Nanobody variants against carbamoyl phosphate synthase

The target is the MGS-like domain of the carbamoyl phosphate synthase large chain from Streptococcus agalactiae serotype Ia.

Target sequence: LHMPDYGNIVFTVDDTDKEEALELAKVYQSIGYRIYATQGTAIYFDANGLETVLVGKLGENDRNHIPDLIKNGKIQAVINTVGQNNIDNHDALIIRRSAIEQGVPLFTSLDTAHAMFKVLESRAFTLKVLD

Starting nanobody, numbered sequentially: EVQLVESGGGLVQPGRSLTLSCAASGFSVRYNIMGWYRQAPGKQRELVAAILVSHTKYADSVKGRFTISRDNAKNSIYLQMNSLRPEDTALYYCAKIALILYDGARKEKYIYWGQGTQVTVSS

Here is the predicted structure of the unmutated complex.
Amino acid sequence: LHMPDYGNIVFTVDDTDKEEALELAKVYQSIGYRIYATQGTAIYFDANGLETVLVGKLGENDRNHIPDLIKNGKIQAVINTVGQNNIDNHDALIIRRSAIEQGVPLFTSLDTAHAMFKVLESRAFTLKVLD
Amino acid sequence: EVQLVESGGGLVQPGRSLTLSCAASGFSVRYNIMGWYRQAPGKQRELVAAILVSHTKYADSVKGRFTISRDNAKNSIYLQMNSLRPEDTALYYCAKIALILYDGARKEKYIYWGQGTQVTVSS
């Protein structure tokens, strides 16, 4: 899985994951990523002091929804979780398929997104940008 | 407003130790890249140490002698400086290092500086 050193990361996560996702989004932002979020996630993040770029899931009459942004190269990674009682969520399946088809890194659990952050953190500390 | 206030500098003899402190306000040190820089007379400011969640970085000249640490509850960072040498004499700055996505394509840095605390290592 090839993850770029910077870029736009979209968060669209289950309600039960929003608190942990907020903590993760804050540290991704600190190493140079811009945080995009769908409405429910964006409302939670904003209420807790993290400003995001709002994006639509699907069926919006706006061109700024996740599959189009992925296709146009605007999104460099996707963090999408679903609840245990919502595993066949139609929007999530379409978003995940879009990421896979375009070769955009897709994280379907926060555990794997945390593990990737540690790799990216190490790379950020070896870059001369800190010097 | 981002504020960084350093303390703990002073005059010490070679081989002794000092601990620098930096109290931050206006943001949380927990989620941000924090660092110590120093500037000796006639030289450019250089990175001494940096810290984030699980990673630290040190200048080669201080490895094994200096340790950066963080206390999230006090919103502070520290620099433990052991085995001090005259060449460590400098104005030491606490820093918040922001890595900024610029125009969607390029990562830039912006550094918020404290006022500095003087460390002088002399006989």

All structures and outcomes here are computed predictions, not laboratory measurements.

Round 1. The binder receives Arg30Asn in CDR1 and Leu52Met in CDR2. Arg30 grazes target Glu23, while Leu52 rests against target Glu121 and Phe125. The modelled interaction gets weaker, so the starting design remains the incumbent. No reliable pose emerges, and either the lost charge or the reshaped hydrophobic side chain could be responsible.

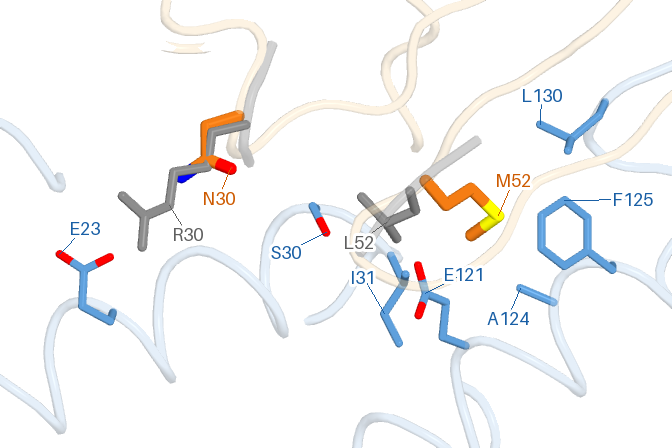
Leu52Met and Arg30Asn, with old side chains gray, new ones orange and target residues, including Glu23, Glu121 and Phe125, blue. Only one of the repeated predictions is pictured each time, with dashes for its possible hydrogen bonds; a bond that most other predictions lack is treated as absent in the text.

Round 2. Ala105Val alters a CDR3 residue whose backbone hydrogen-bonds to target Tyr6. Predicted strength is essentially unchanged, and the incumbent stays. Valine makes no consistent target contact, suggesting that the hydrogen bond contributes little.

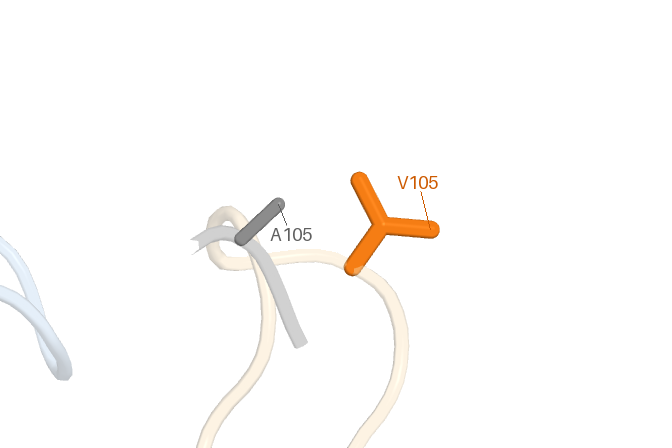
Ala105Val, with the old binder overlaid on the new pose and no target residue near enough to draw.

Round 3. Val53His in CDR2 accompanies Leu101Val in CDR3. Val53 touches target Val27 and Phe117 and hydrogen-bonds through its backbone to Glu121; Leu101 lies against target Tyr6 and Gly7. The modelled interaction becomes much weaker, with no dependable pose. Histidine may be too large and polar for its hydrophobic site, or valine too short at 101.

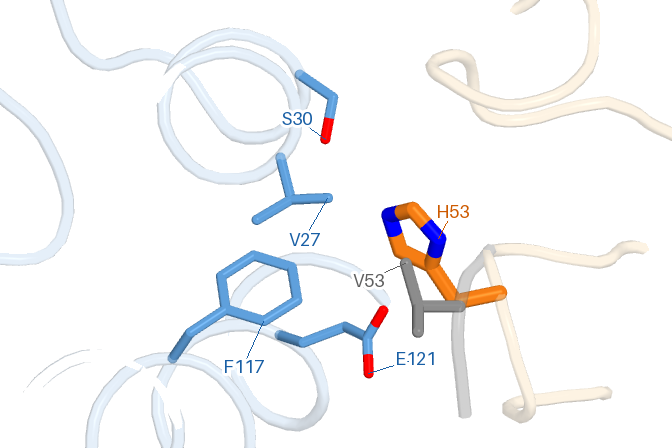
Val53His beside target Val27, Ser30, Phe117 and Glu121.

Round 4. Leu52Gly and His55Trp change two CDR2 residues that contact target Glu121 and Phe125. His55 also touches target Ser122 and makes a backbone hydrogen bond to Glu121. Together they greatly weaken the modelled interaction. The binder's placement is uncertain, but glycine could leave a cavity and tryptophan could crowd the target helix.

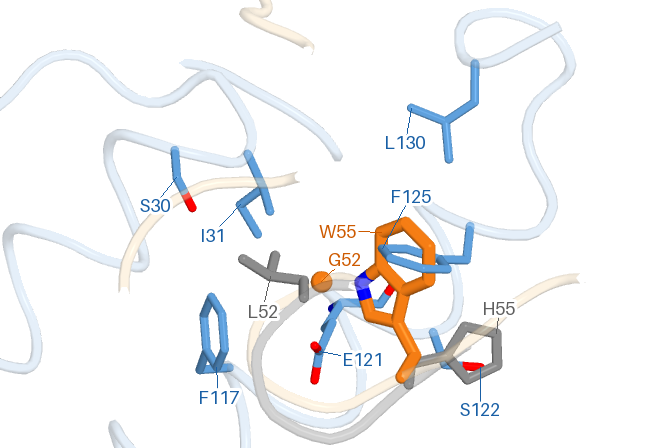
Leu52Gly and His55Trp overlaid on the earlier pose, near target Glu121, Ser122 and Phe125.

Round 5. Tyr31Phe in CDR1 is paired with Leu99Phe in CDR3. Tyr31 contacts target Glu23 and Lys26, hydrogen-bonding to Glu23 and, through its backbone, Ser30; Leu99 touches target Ile31 and Val129. The modelled interaction gets stronger, and this variant becomes the incumbent. Phe31 loses the Glu23 hydrogen bond but adds target Val27, while Phe99 retains only target Ile31. Elsewhere, binder Leu52 gains target Phe117, binder Ile33 leaves target Leu130, and binder Lys57 loses its salt bridge to target Asp131. Better nonpolar packing at 31 may help, though neither mutation is tested alone.

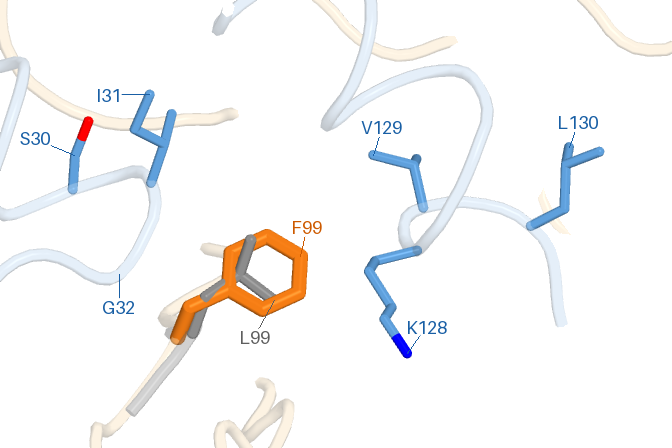
Leu99Phe beside target Ile31, Lys128 and Val129.

Round 6. CDR2 takes Leu52Lys and Ser54Gln. Leu52 now meets target Phe117, Glu121 and Phe125, and Ser54 hydrogen-bonds to that glutamate through both backbone and side chain. A far weaker modelled interaction follows, without a trustworthy pose. Burying lysine among aromatic rings may be costly, and glutamine may overshoot serine's hydrogen bond.

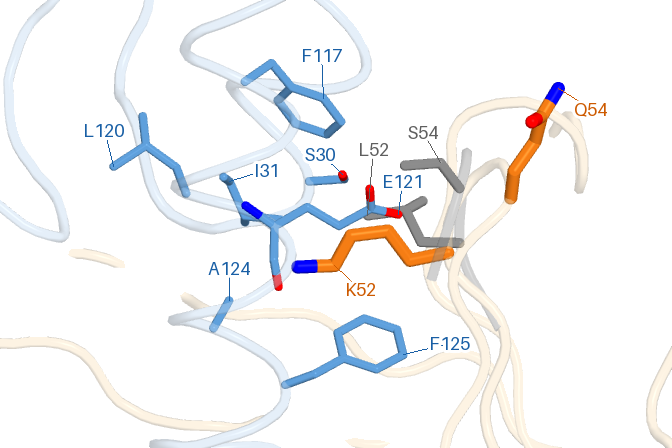
Leu52Lys and Ser54Gln overlaid on the earlier pose, near target Phe117, Glu121 and Phe125.

Round 7. Leu52Ile alone replaces the same leucine, lying against target Phe117, Glu121 and Phe125, with its isomer. The modelled interaction weakens sharply, and the binder cannot be placed reliably. Because size and hydrophobicity hardly change, the site probably selects for shape, disfavoring a branch next to the backbone.

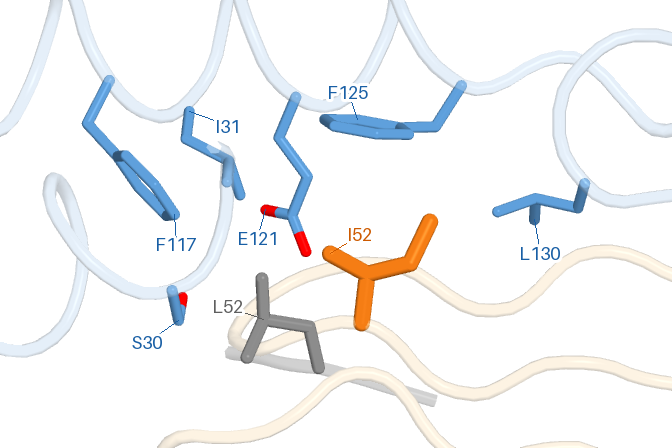
Leu52Ile beside target Phe117, Glu121 and Phe125.

Round 8. Lys107Leu changes a CDR3 residue that touches target Tyr6 and hydrogen-bonds to the target backbone at Asp5 and Ile31. The modelled interaction strengthens, and the mutation is carried forward. Leucine lies against target Tyr6, Gly32 and Lys128. Binder Leu47, Leu52 and Ala105 lose their respective links to target Leu130, Phe117 and Tyr6. Nonpolar packing, and removal of a positive charge near target Lys128, plausibly outweigh these losses and the lysine's hydrogen bonds.

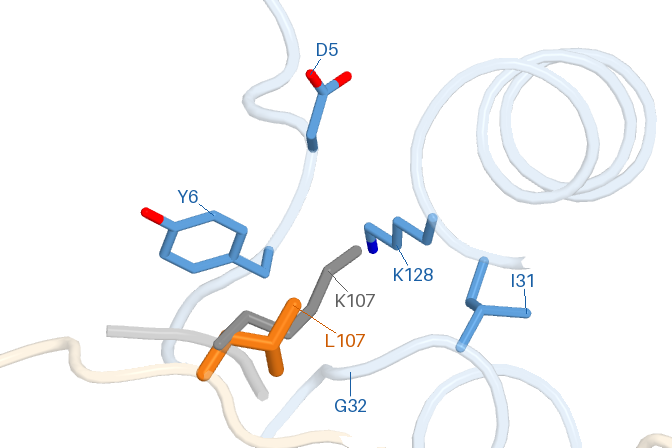
Lys107Leu among target Asp5, Tyr6, Ile31, Gly32 and Lys128.

Round 9. Leu52Asn is combined with Leu101Val. Leu52 contacts target Glu121 and Phe125, and Leu101 contacts target Tyr6, Gly7 and Arg34. The predicted interaction is much weaker than the incumbent's. No pose is well defined; both substitutions remove hydrophobic surface, so either could account for the loss.

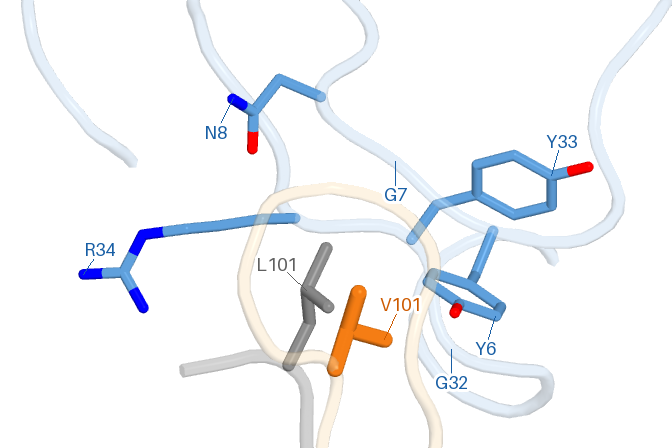
Leu101Val overlaid on the earlier pose, near target Tyr6, Gly7 and Arg34.

Round 10. Leu101Ile moves the branch point of the side chain facing target Tyr6, Gly7 and Arg34. This makes the modelled interaction far weaker. Isoleucine touches the same residues, so the contacts do not explain the result.

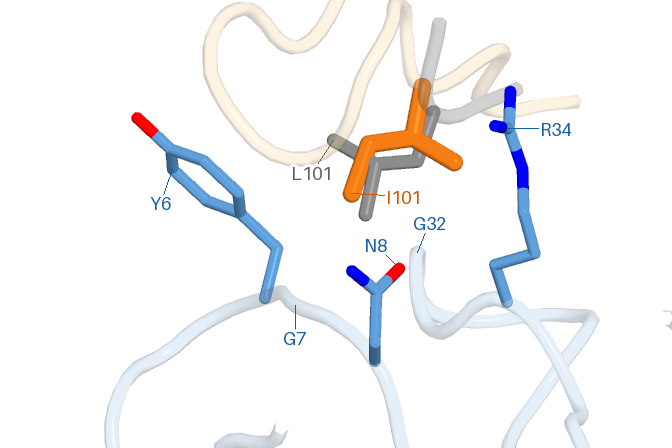
Leu101Ile beside target Tyr6, Gly7 and Arg34.

Round 11. Lys109Glu reverses the charge of a CDR3 residue that hydrogen-bonds to the backbone of target Val129. The modelled interaction weakens greatly, leaving no credible pose. Glutamate cannot donate that bond and may be repelled by target Asp131.

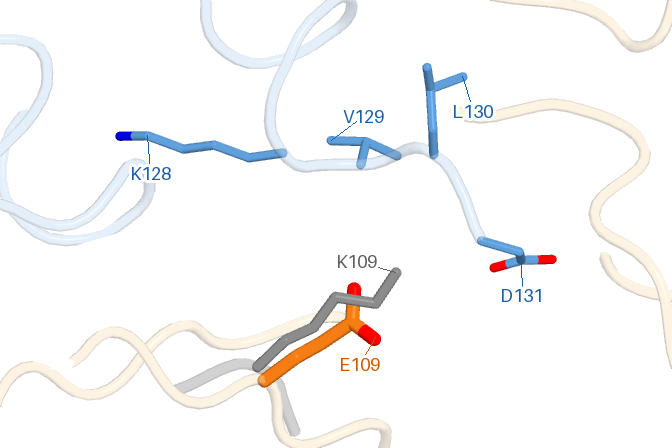
Lys109Glu overlaid on the earlier pose, near target Lys128, Val129 and Asp131.

Round 12. Ala50Ile enlarges a CDR2 residue that only brushes target Phe125 and Val129. The result is a much weaker modelled interaction. The pose is unresolved, but there is probably too little room for isoleucine.

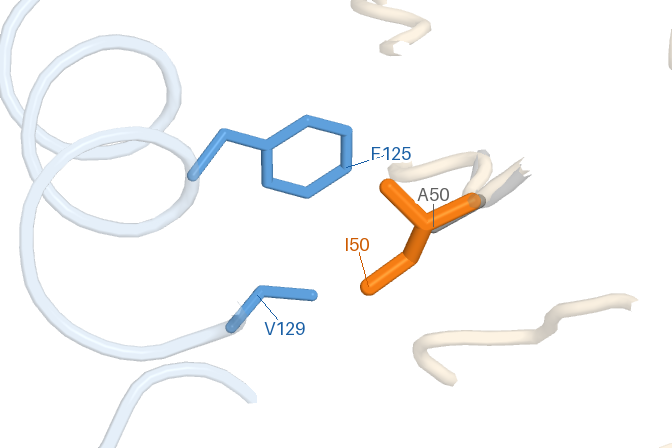
Ala50Ile overlaid on the earlier pose, near target Phe125 and Val129.

Round 13. His55Thr comes with Phe99Leu, which restores the starting residue. His55 contacts target Glu121, Ser122 and Phe125, with backbone and side-chain hydrogen bonds to Glu121; Phe99 now touches target Ile31, Lys128 and Val129. The modelled interaction gets stronger, and both mutations enter the incumbent. Thr55 keeps the hydrogen bonds but releases target Ser122, while Leu99 releases target Val129. Binder Leu47 and Ala50 settle against target Leu130 and Phe125 respectively, and binder Lys109 bonds to the backbone of target Lys128. Smaller side chains may allow closer seating, though their separate contributions are unknown.

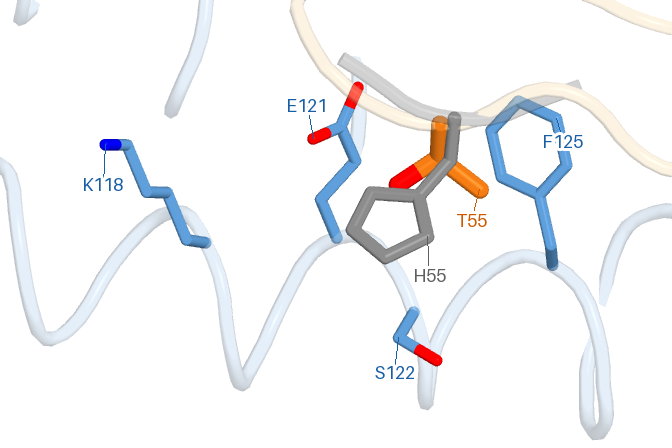
His55Thr beside target Lys118, Glu121, Ser122 and Phe125.

Round 14. Ala50Val adds two methyl groups to the alanine now resting on target Phe125. The modelled interaction becomes far weaker. Valine still touches that ring, but binder Phe31 loses target Val27 and binder Lys57 loses target Leu130. As with isoleucine, extra bulk may prevent a close fit.

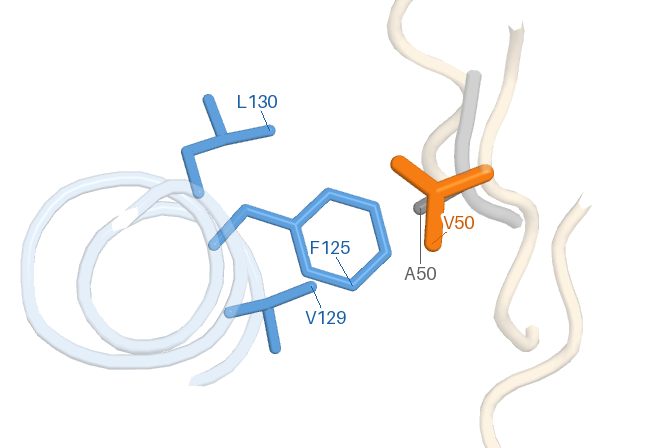
Ala50Val beside target Phe125, Val129 and Leu130.

Round 15. Leu52Ile is joined by Val53Ser. Leu52 lies against target Glu121 and Phe125, and Val53 against target Val27 and Phe117. The pair weakens the modelled interaction severely and yields no convincing pose. Leu52Ile was already costly alone, so serine's share is unclear, although its hydroxyl seems ill suited to a hydrophobic patch.

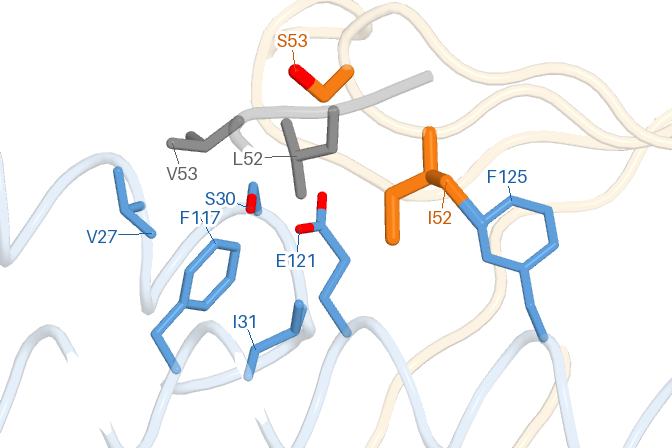
Leu52Ile and Val53Ser among target Val27, Phe117, Glu121 and Phe125.

The best design is the incumbent from round 13, with a much stronger modelled interaction than the start and a moderately confident predicted interface. It carries Tyr31Phe, His55Thr and Lys107Leu.

Final sequence: EVQLVESGGGLVQPGRSLTLSCAASGFSVRFNIMGWYRQAPGKQRELVAAILVSTTKYADSVKGRFTISRDNAKNSIYLQMNSLRPEDTALYYCAKIALILYDGARLEKYIYWGQGTQVTVSS

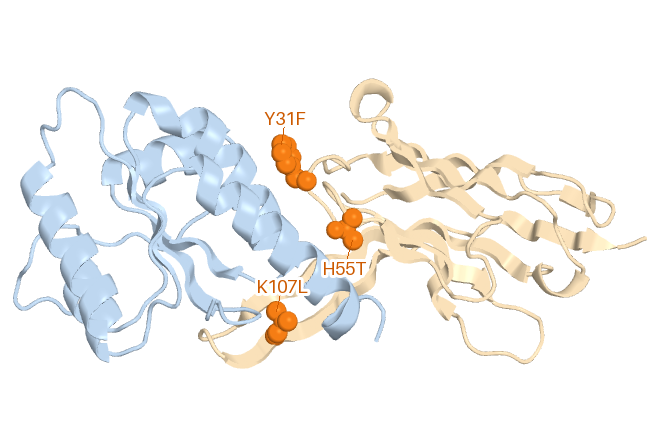
The final complex, with target pale blue, binder pale orange and the side chains from Tyr31Phe, His55Thr and Lys107Leu as orange spheres.

The predictions favor a binder whose CDR2 fits closely around target Glu121 and Phe125: a small alanine at 50, leucine at 52, and short hydroxyl side chains at 54 and 55 that hydrogen-bond to the glutamate. Nonpolar binder residues cover the neighboring surface, with Val53 on target Val27 and Phe117, Phe31 on target Val27, Leu99 on target Ile31, and Leu101 and Leu107 around target Tyr6. Binder Lys109 supplies a hydrogen bond to the target's C-terminal backbone. Single mutations support the choices at 50, 52, 101, 107 and 109, whereas the others rest on paired changes and modelled contacts.

The predictions disfavor added bulk at binder position 50, negative charge at 109 and every tested replacement of leucine at 52 or 101, even isoleucine. At those two sites, the target appears to want a particular side-chain shape as well as hydrophobic surface.